# Mutating a nanobody against a Planctomycetia ferritin/DPS protein

A surface of helices and loops, where acidic and basic side chains mingle with small nonpolar patches, poses a chemical problem. A binder must cover the nonpolar parts while giving partners to the polar groups that it strips of water. The target here, a ferritin/DPS domain-containing protein from Planctomycetia, presents such a surface to a nanobody.

Target sequence: MSNPRTVYEILQLLEKYHGQRRATYSRLAGDATDAMAQILLEHLVVLEDHSLKVVQGEMQQLDPKHATYLTSGPVLSQEVTHAGDCHCAGDPTFQESLACALESDHLLDQLLHRLEGCSAAPSVLGLAKRLRDLEETKGRQIANFTRMD

Starting nanobody: QVKLEESGGGSVQTGGSLRLTCAASGRTDSIYLMGWFRQAPGKEREFVSGINPEFGTTGYADSVKGRFTISRDNAKNTVDLQMNSLKPEDTAIYYCAALASELREGEFEGLNYWGQGTQVTVSS

Predicted complex (target, then binder):
């Protein structure tokens, strides 16, 4: 089975996603020739690192009672399960870096919306809300950064 | 790839104790939950207790909190369920479970392993 069916598996996917994005942005920042791209990529590393740590905390605290099956597992496309894979240009401009990050995050948003539909358990709904709030905050931080000056 | 062997079931009077043991063998490195489910006649299988082998976090159904204790011996890949203060309502077939997941190249290979079940009967 290729789709996650449990809350723990959803958290594993999120952990892999944020870890892969952090690694990608760190590598691109180190090689960047566009100064504004480098600055954005360094900021993205910080944001992905924060998200990764939040997800890992959720995994550690997850009650095994709630780690089990969702009422219905989210159906995920191959694009969502591979959203963490690098698809950014090798030496991206500022705009290419921004587009890469937003496109990747948009795919992840689909997963988070479906999680809310998979269980009526209050603890799962609370987790889903915390994860969505994390991604919304990240999105606002990216938007604020790109509006500076 | 994971085999589960259960032991420890039986009959006791109300207020008694039993200890269930489940031994896992095979490829256990992708297991994220080991634990126990139970099924009483005419009811659906329900979660009893579980442990995350990586983090050691335990969880219990509300109906057994304070009476049941789960523990794991990582060296032996065993999970024990100590059941105290047993009630007639605890009568069921108890199944050991191992839930495993492996994420490779963006695809989950989730596998659920179940023991054969052991009967626990609590008489008045």
């Amino acid at each position: 089975m290729s789709n996650p069916r449990t809350v723990y598996e959803i958290l594993q996917l999120l952990e892999k996603y944020h870890g892969q994005r952090r690694a990608t942005y760190s590598r691109l920042a180190g090689d960047a020739t566009d100064a504004m791209a480098q600055i954005l990529l360094e900021h993205l590393v910080v944001l992905e690192d924060h998200s990764l740590k939040v997800v890992q905390g959720e995994m550690q605290q997850l009650d095994p009672k709630h780690a089990t099956y969702l009422t219905s597992g989210p159906v995920l496309s191959q694009e969502v399960t591979h959203a963490g894979d690098c698809h950014c240009a090798g030496d991206p401009t500022f705009q290419e870096s921004l587009a890469c990050a937003l496109e990747s995050d948009h795919l992840l948003d689909q997963l988070l919306h479906r999680l809310e539909g998979c269980s009526a358990a209050p603890s799962v709904l609370g987790l889903a809300k915390r994860l969505r709030d994390l991604e919304e905050t990240k999105g606002r931080q990216i938007a604020n950064f790109t509006r500076m000056d | 790839q994971v085999k589960l062997e259960e032991s420890g079931g039986g009959s006791v009077q109300t207020g008694g104790s039993l200890r269930l043991t489940c031994a896992a063998s095979g490829r256990t490195d992708s297991i994220y939950l080991m634990g126990w489910f139970r099924q009483a006649p005419g009811k659906e299988r329900e979660f009893v207790s579980g442990i995350n082998p990586e983090f050691g976090t335990t969880g219990y159904a509300d109906s057994v909190k304070g009476r049941f204790t789960i523990s794991r011996d990582n060296a032996k890949n065993t999970v024990d369920l100590q059941m105290n203060s047993l009630k007639p309502e605890d009568t069921a077939i108890y199944y050991c479970a191992a839930l495993a997941s492996e994420l490779r190249e963006g695809e989950f290979e989730g596998l659920n392993y179940w023991g054969q079940g052991t009967q626990v009967t609590v008489s008045s």

All structures and binding outcomes come from computed predictions, not measurements. Numbering is sequential along each chain and follows no antibody scheme. Each candidate is made from and compared with the baseline, the best design so far.

## Asn52→Pro

Asn52, in the binder's CDR2 loop, grazes target Tyr8 and Pro64. With proline here, predicted affinity falls, and the baseline stays. No reliable pose emerges, but proline restricts the backbone and removes its amide hydrogen, which may distort the loop.

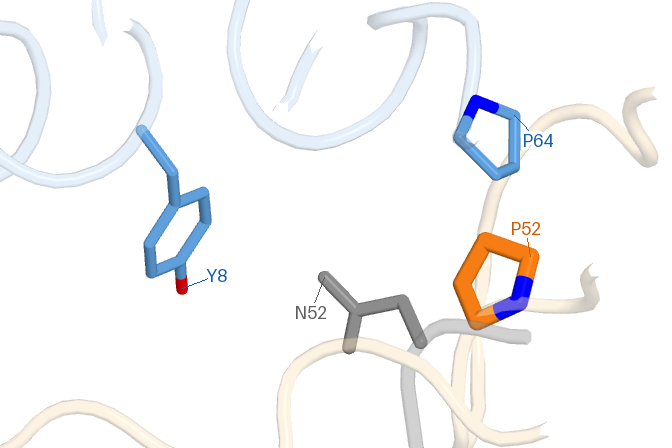
Asn52→Pro near target Tyr8 and Pro64, with the old side chain gray, the new one orange and target residues blue. The close-ups each come from a single predicted structure, whose polar contacts are dashed; some don't hold up in repeat predictions, and the text doesn't count them.

## Gly50→Gln

Binder Gly50, also in CDR2, makes only faint contact with target Pro64. Glutamine is predicted to impair binding and is dropped. Its placement is uncertain, though a position occupied by glycine may have little room for a side chain.

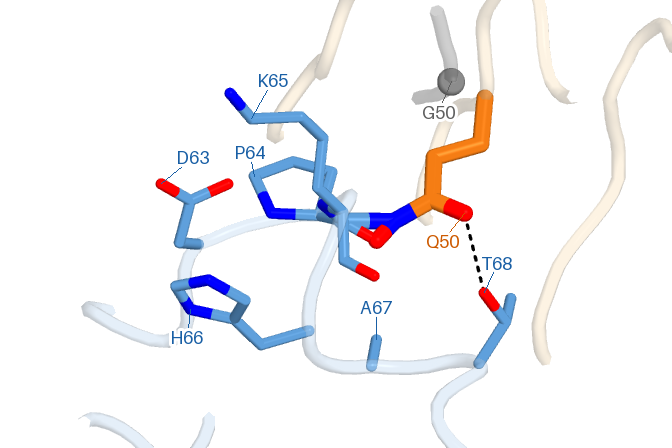
Gly50→Gln beside the target stretch from Asp63 to Thr68.

## Gly50→Asp

The same glycine, at the edge of target Pro64, now becomes a short, acidic aspartate. This candidate is inferior by the score, so glycine remains. There is no dependable pose, but losses with both neutral and acidic replacements suggest a problem of space or backbone shape.

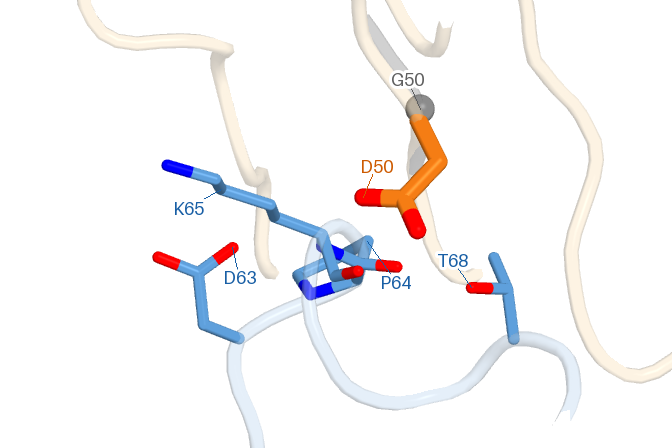
Gly50→Asp laid onto the baseline pose, near target Asp63, Pro64, Lys65 and Thr68.

## Gly50→Arg and Phe108→Val

Arginine replaces the glycine near target Pro64, while valine replaces Phe108, a CDR3 residue resting against target Ser2, Asn3, Pro4, Glu9, Gln12 and Leu13. The pair is predicted to destabilize the complex and is discarded. The geometry is unresolved. Crowding at position 50, loss of the broad aromatic ring, or both could be responsible.

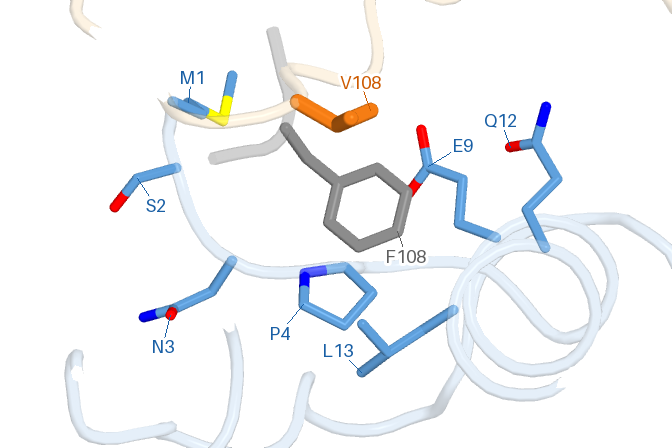
Phe108→Val laid onto the baseline pose, among target residues including Pro4, Glu9 and Leu13.

## Asn112→Glu

Asn112 in CDR3 brushes target Arg5. With glutamate, predicted affinity rises, and this candidate becomes the baseline. Glu112 forms a salt bridge with that arginine. Meanwhile, binder Phe108 gains a backbone hydrogen bond to target Ser2 and loses its packing against target Asn3. Charge pairing may contribute, but because other contacts shift too, the gain need not come from the bridge.

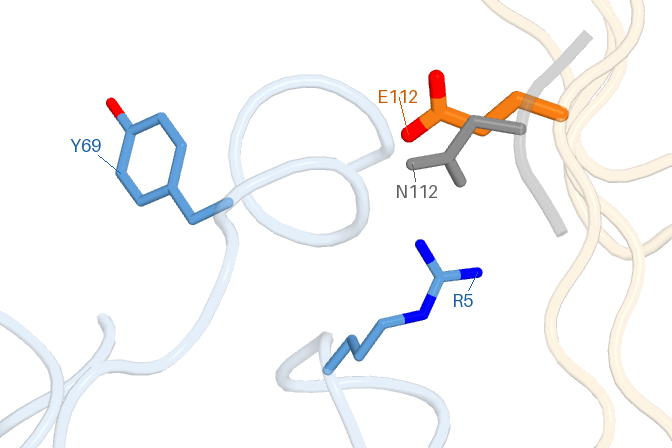
Asn112→Glu with target Arg5 and Tyr69.

## Asn52→Leu and Gly110→Ser

Binder Asn52 lies at the fringe of target Tyr8 and Pro64, and binder Gly110 hydrogen-bonds through its backbone to target Arg5. Changing them to leucine and serine is predicted to improve binding greatly, and both mutations are carried forward.

Leu52 now nestles against the tyrosine and proline, whose rings suit a nonpolar partner. Ser110 lies against the arginine and hydrogen-bonds to target Glu9. Binder Phe108 regains target Asn3 but releases Gln12. Better nonpolar packing and the new hydrogen bond probably help, although their shares cannot be separated.

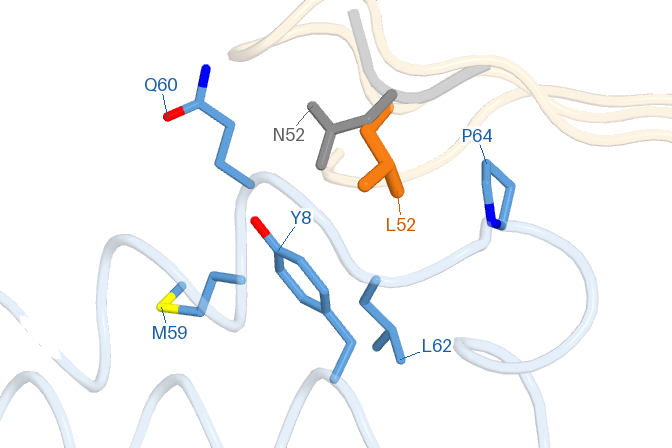
Asn52→Leu among target Tyr8, Met59, Gln60, Leu62 and Pro64.

## Arg104→Asn and Ser110→Tyr

Binder Arg104, which has no lasting target contact, becomes asparagine, and Ser110, which engages target Arg5 and Glu9, becomes tyrosine. Predicted affinity falls sharply, and neither mutation is kept. No trustworthy pose results. A bulky ring may not fit where serine sits, but the arginine could also matter to the shape of CDR3.

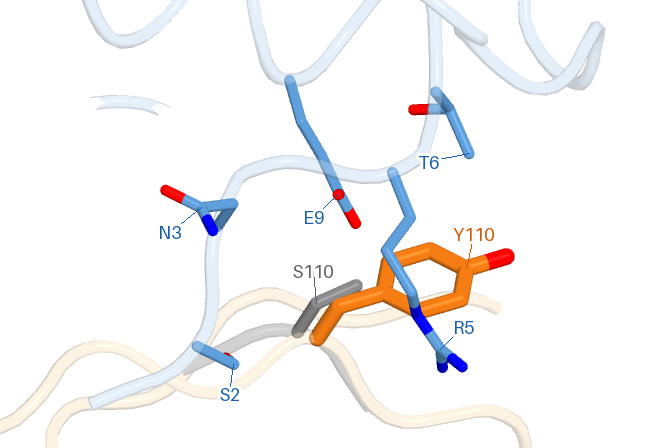
Ser110→Tyr laid onto the baseline pose, near target Asn3, Arg5, Thr6 and Glu9.

## Leu103→Tyr

In the baseline, Leu103 of CDR3 leans on target Lys16. Tyrosine is about equal by the score, so leucine stays. The ring rests on the same lysine, and its extra size apparently adds nothing useful.

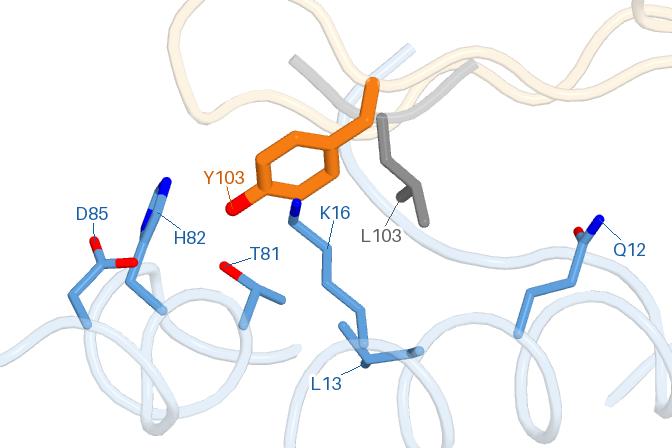
Leu103→Tyr with target Lys16 and neighbors including Leu13 and His82.

## Glu54→Arg

Glu54 in CDR2 only skims target Tyr8. Reversing its charge with arginine is predicted to stabilize the complex, and the mutation joins the baseline. Arg54 makes a salt bridge with Glu15 on a target helix. The likely benefit is that a long, positive side chain meets an acid that the original glutamate may have repelled.

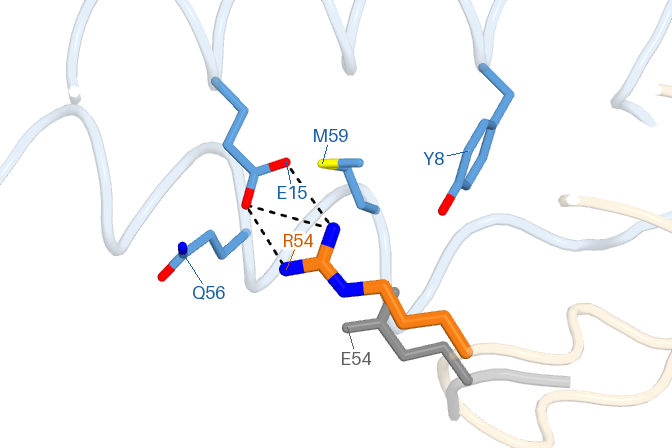
Glu54→Arg with target Tyr8, Glu15, Gln56 and Met59.

## Tyr32→Ala

Tyr32 in CDR1 hydrogen-bonds to target Thr6 and Glu9 and presses against target Tyr8 and Glu9. Trimming it to alanine gives a candidate that is far inferior by the score, so tyrosine is retained.

Ala32 keeps only the Tyr8 contact, while binder Leu52 loses its own contact with that ring. Binder Ser101 gains a hydrogen bond to target Glu9, and binder Phe108 again meets target Gln12. These gains seem unable to replace a side chain that supplies both aromatic packing and hydrogen bonds.

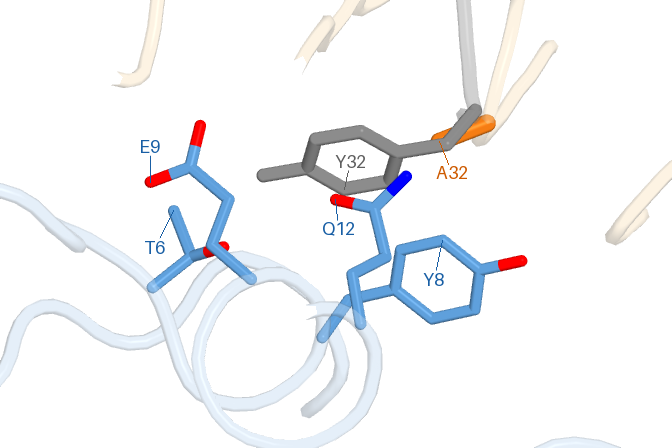
Tyr32→Ala facing target Thr6, Tyr8, Glu9 and Gln12.

## Glu105→Asp

Binder Glu105 has no persistent target partner in the current baseline. Shortening it to aspartate leaves predicted affinity essentially unchanged, and glutamate stays. Asp105 just reaches target His82, a contact that appears too marginal to matter.

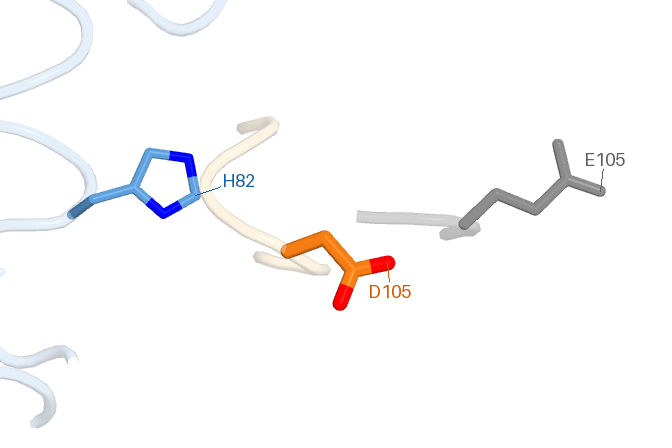
Glu105→Asp near target His82, with the old binder laid onto the new pose.

## Leu52→Trp and Thr57→Gln

Binder Leu52 sits against target Tyr8 and Pro64, while binder Thr57 hydrogen-bonds to the backbone of target Gln60. Enlarging them to tryptophan and glutamine is predicted to impair binding severely, and the baseline holds. The complex cannot be placed reliably. Tryptophan may overfill leucine's space, or glutamine may be too long to preserve the backbone bond.

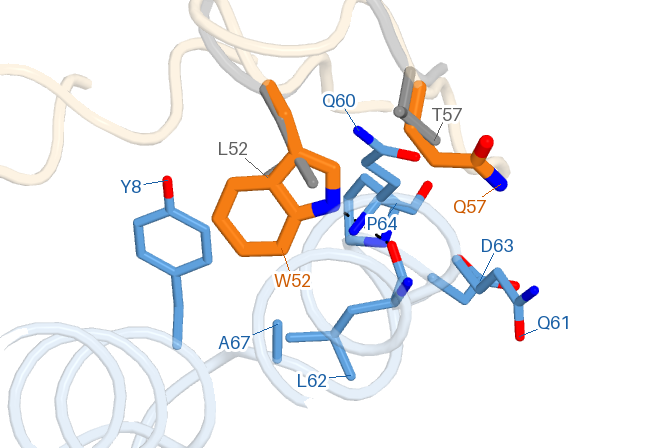
Leu52→Trp and Thr57→Gln near target Tyr8, Gln60 and Pro64.

## Glu112→Val

Valine replaces binder Glu112, the salt-bridge partner of target Arg5. The candidate is roughly level with the baseline by the score, and glutamate is kept. Val112 makes no sustained target contact, so the bridge appears dispensable in this background. The earlier gain may have owed something to removing asparagine, but the contacts do not settle the question.

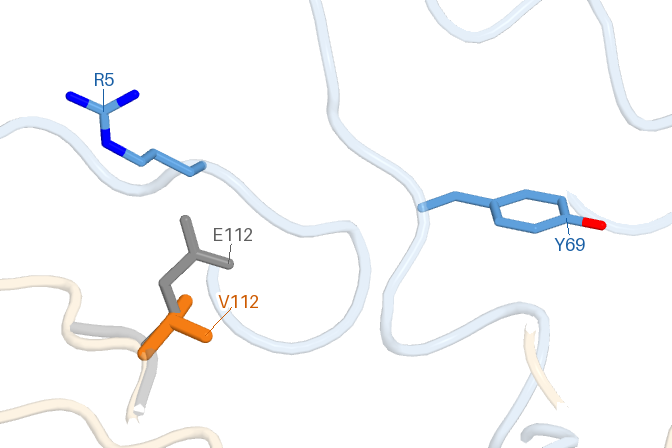
Glu112→Val with target Arg5 and Tyr69.

## Ile51→Thr and Leu103→Gly

Binder Ile51, in glancing contact with target Pro64, becomes threonine, and binder Leu103, resting on target Lys16, becomes glycine. Predicted affinity hardly moves, and neither mutation is adopted. Thr51 still grazes the proline, while Gly103 loses the lysine contact. Together with the tyrosine result, this suggests that the side chain at 103 contributes little.

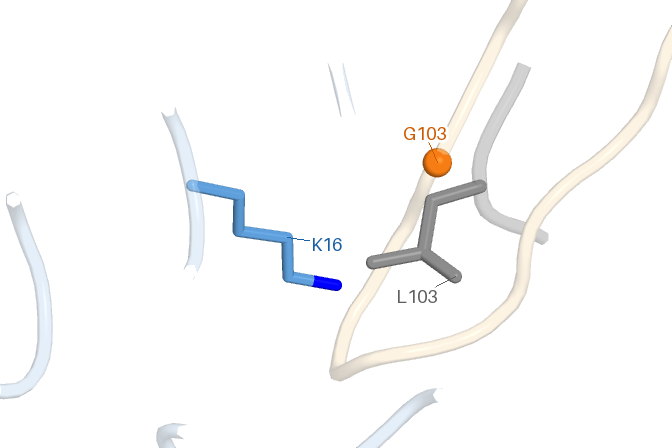
Leu103→Gly beside target Lys16.

## Tyr32→Trp and Ser101→Arg

Tryptophan replaces binder Tyr32, which engages target Thr6, Tyr8 and Glu9, and arginine replaces binder Ser101, which hydrogen-bonds to target Gln12. The pair is predicted to destabilize the complex strongly and is set aside.

Trp32 lies against target Thr6, Tyr8, Glu9 and Ala67, and binder Arg101 against target Glu9, but the hydrogen bonds at both positions vanish. Binder Phe108 also loses target Pro4 and Glu9. Added bulk seems a poor substitute for well-placed hydroxyl groups, though neither mutation can be blamed alone.

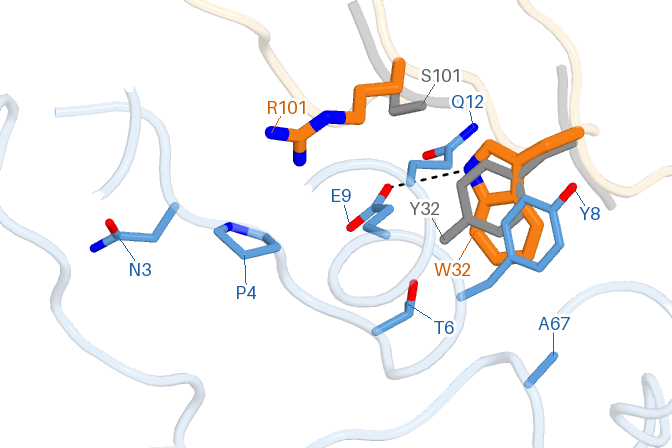
Tyr32→Trp and Ser101→Arg among target residues including Thr6, Tyr8, Glu9 and Gln12.

## Ser110→Gln and Glu112→Tyr

Binder Ser110 touches target Arg5 and hydrogen-bonds to target Glu9, while binder Glu112 pairs with the same arginine. With glutamine and tyrosine in their places, predicted affinity falls, leaving the baseline intact.

Gln110 preserves serine's contacts and adds packing against target Glu9 and a hydrogen bond to the backbone of target Asn3. Binder Tyr112 loses the salt bridge and only brushes target Arg5, Thr6, Glu9 and Leu70. The contacts do not readily explain the decline, since valine also lacks the bridge. Accommodating larger side chains may carry a cost.

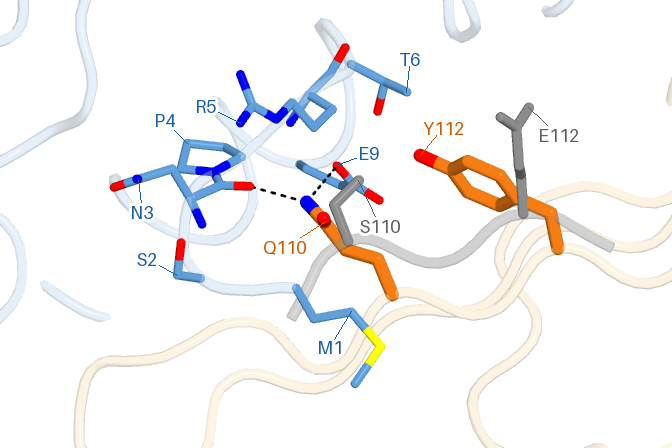
Ser110→Gln and Glu112→Tyr near target Asn3, Arg5, Thr6 and Glu9.

## The resulting nanobody

The best design overall is the Glu54→Arg candidate, which also carries Asn52→Leu, Gly110→Ser and Asn112→Glu. It is far superior to the starting nanobody by the score, and its interface is predicted with confidence.

Final sequence: QVKLEESGGGSVQTGGSLRLTCAASGRTDSIYLMGWFRQAPGKEREFVSGILPRFGTTGYADSVKGRFTISRDNAKNTVDLQMNSLKPEDTAIYYCAALASELREGEFESLEYWGQGTQVTVSS

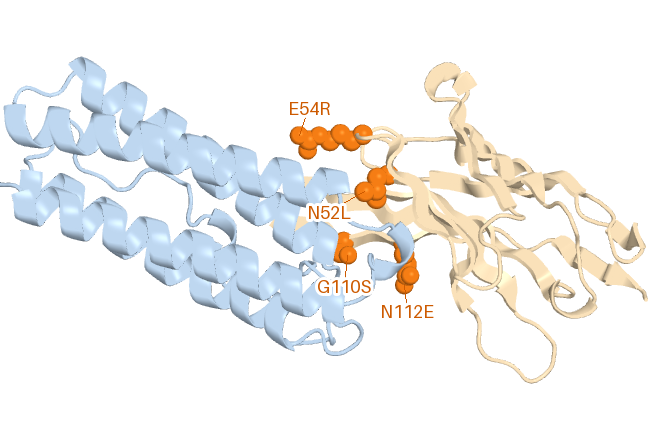
The whole final complex, with the target pale blue, the binder pale orange and side chains that differ from the start as orange spheres.

## What this target wants from a binder

The predictions favor closely fitted packing and hydrogen bonds around target Arg5, Thr6, Tyr8 and Glu9. Binder Tyr32 has the clearest support, offering both a ring and a hydroxyl. A medium-sized nonpolar residue at binder position 52, spanning target Tyr8 and Pro64, is favored jointly with a small polar residue at 110. A long, positive side chain at binder position 54 suits target Glu15.

In the modelled complex, binder Phe108 covers target Pro4 and Leu13, binder Leu33 and Phe47 meet target Pro64, binder Phe55 and Thr57 engage target Gln60, and binder Asp62 pairs with target Lys65. None of these is mutated alone, so their individual importance is unknown. Binder positions 51, 103 and 105 tolerate the changes tried, and position 112 accepts glutamate or valine.

The predictions argue against replacing binder Gly50, putting proline at 52 or trimming Tyr32. They also disfavor the bulkier replacements for Tyr32, Leu52 and Ser110, although each is tested alongside another mutation. At this site, predicted affinity appears to depend more on side chains that fit than on simply adding contacts.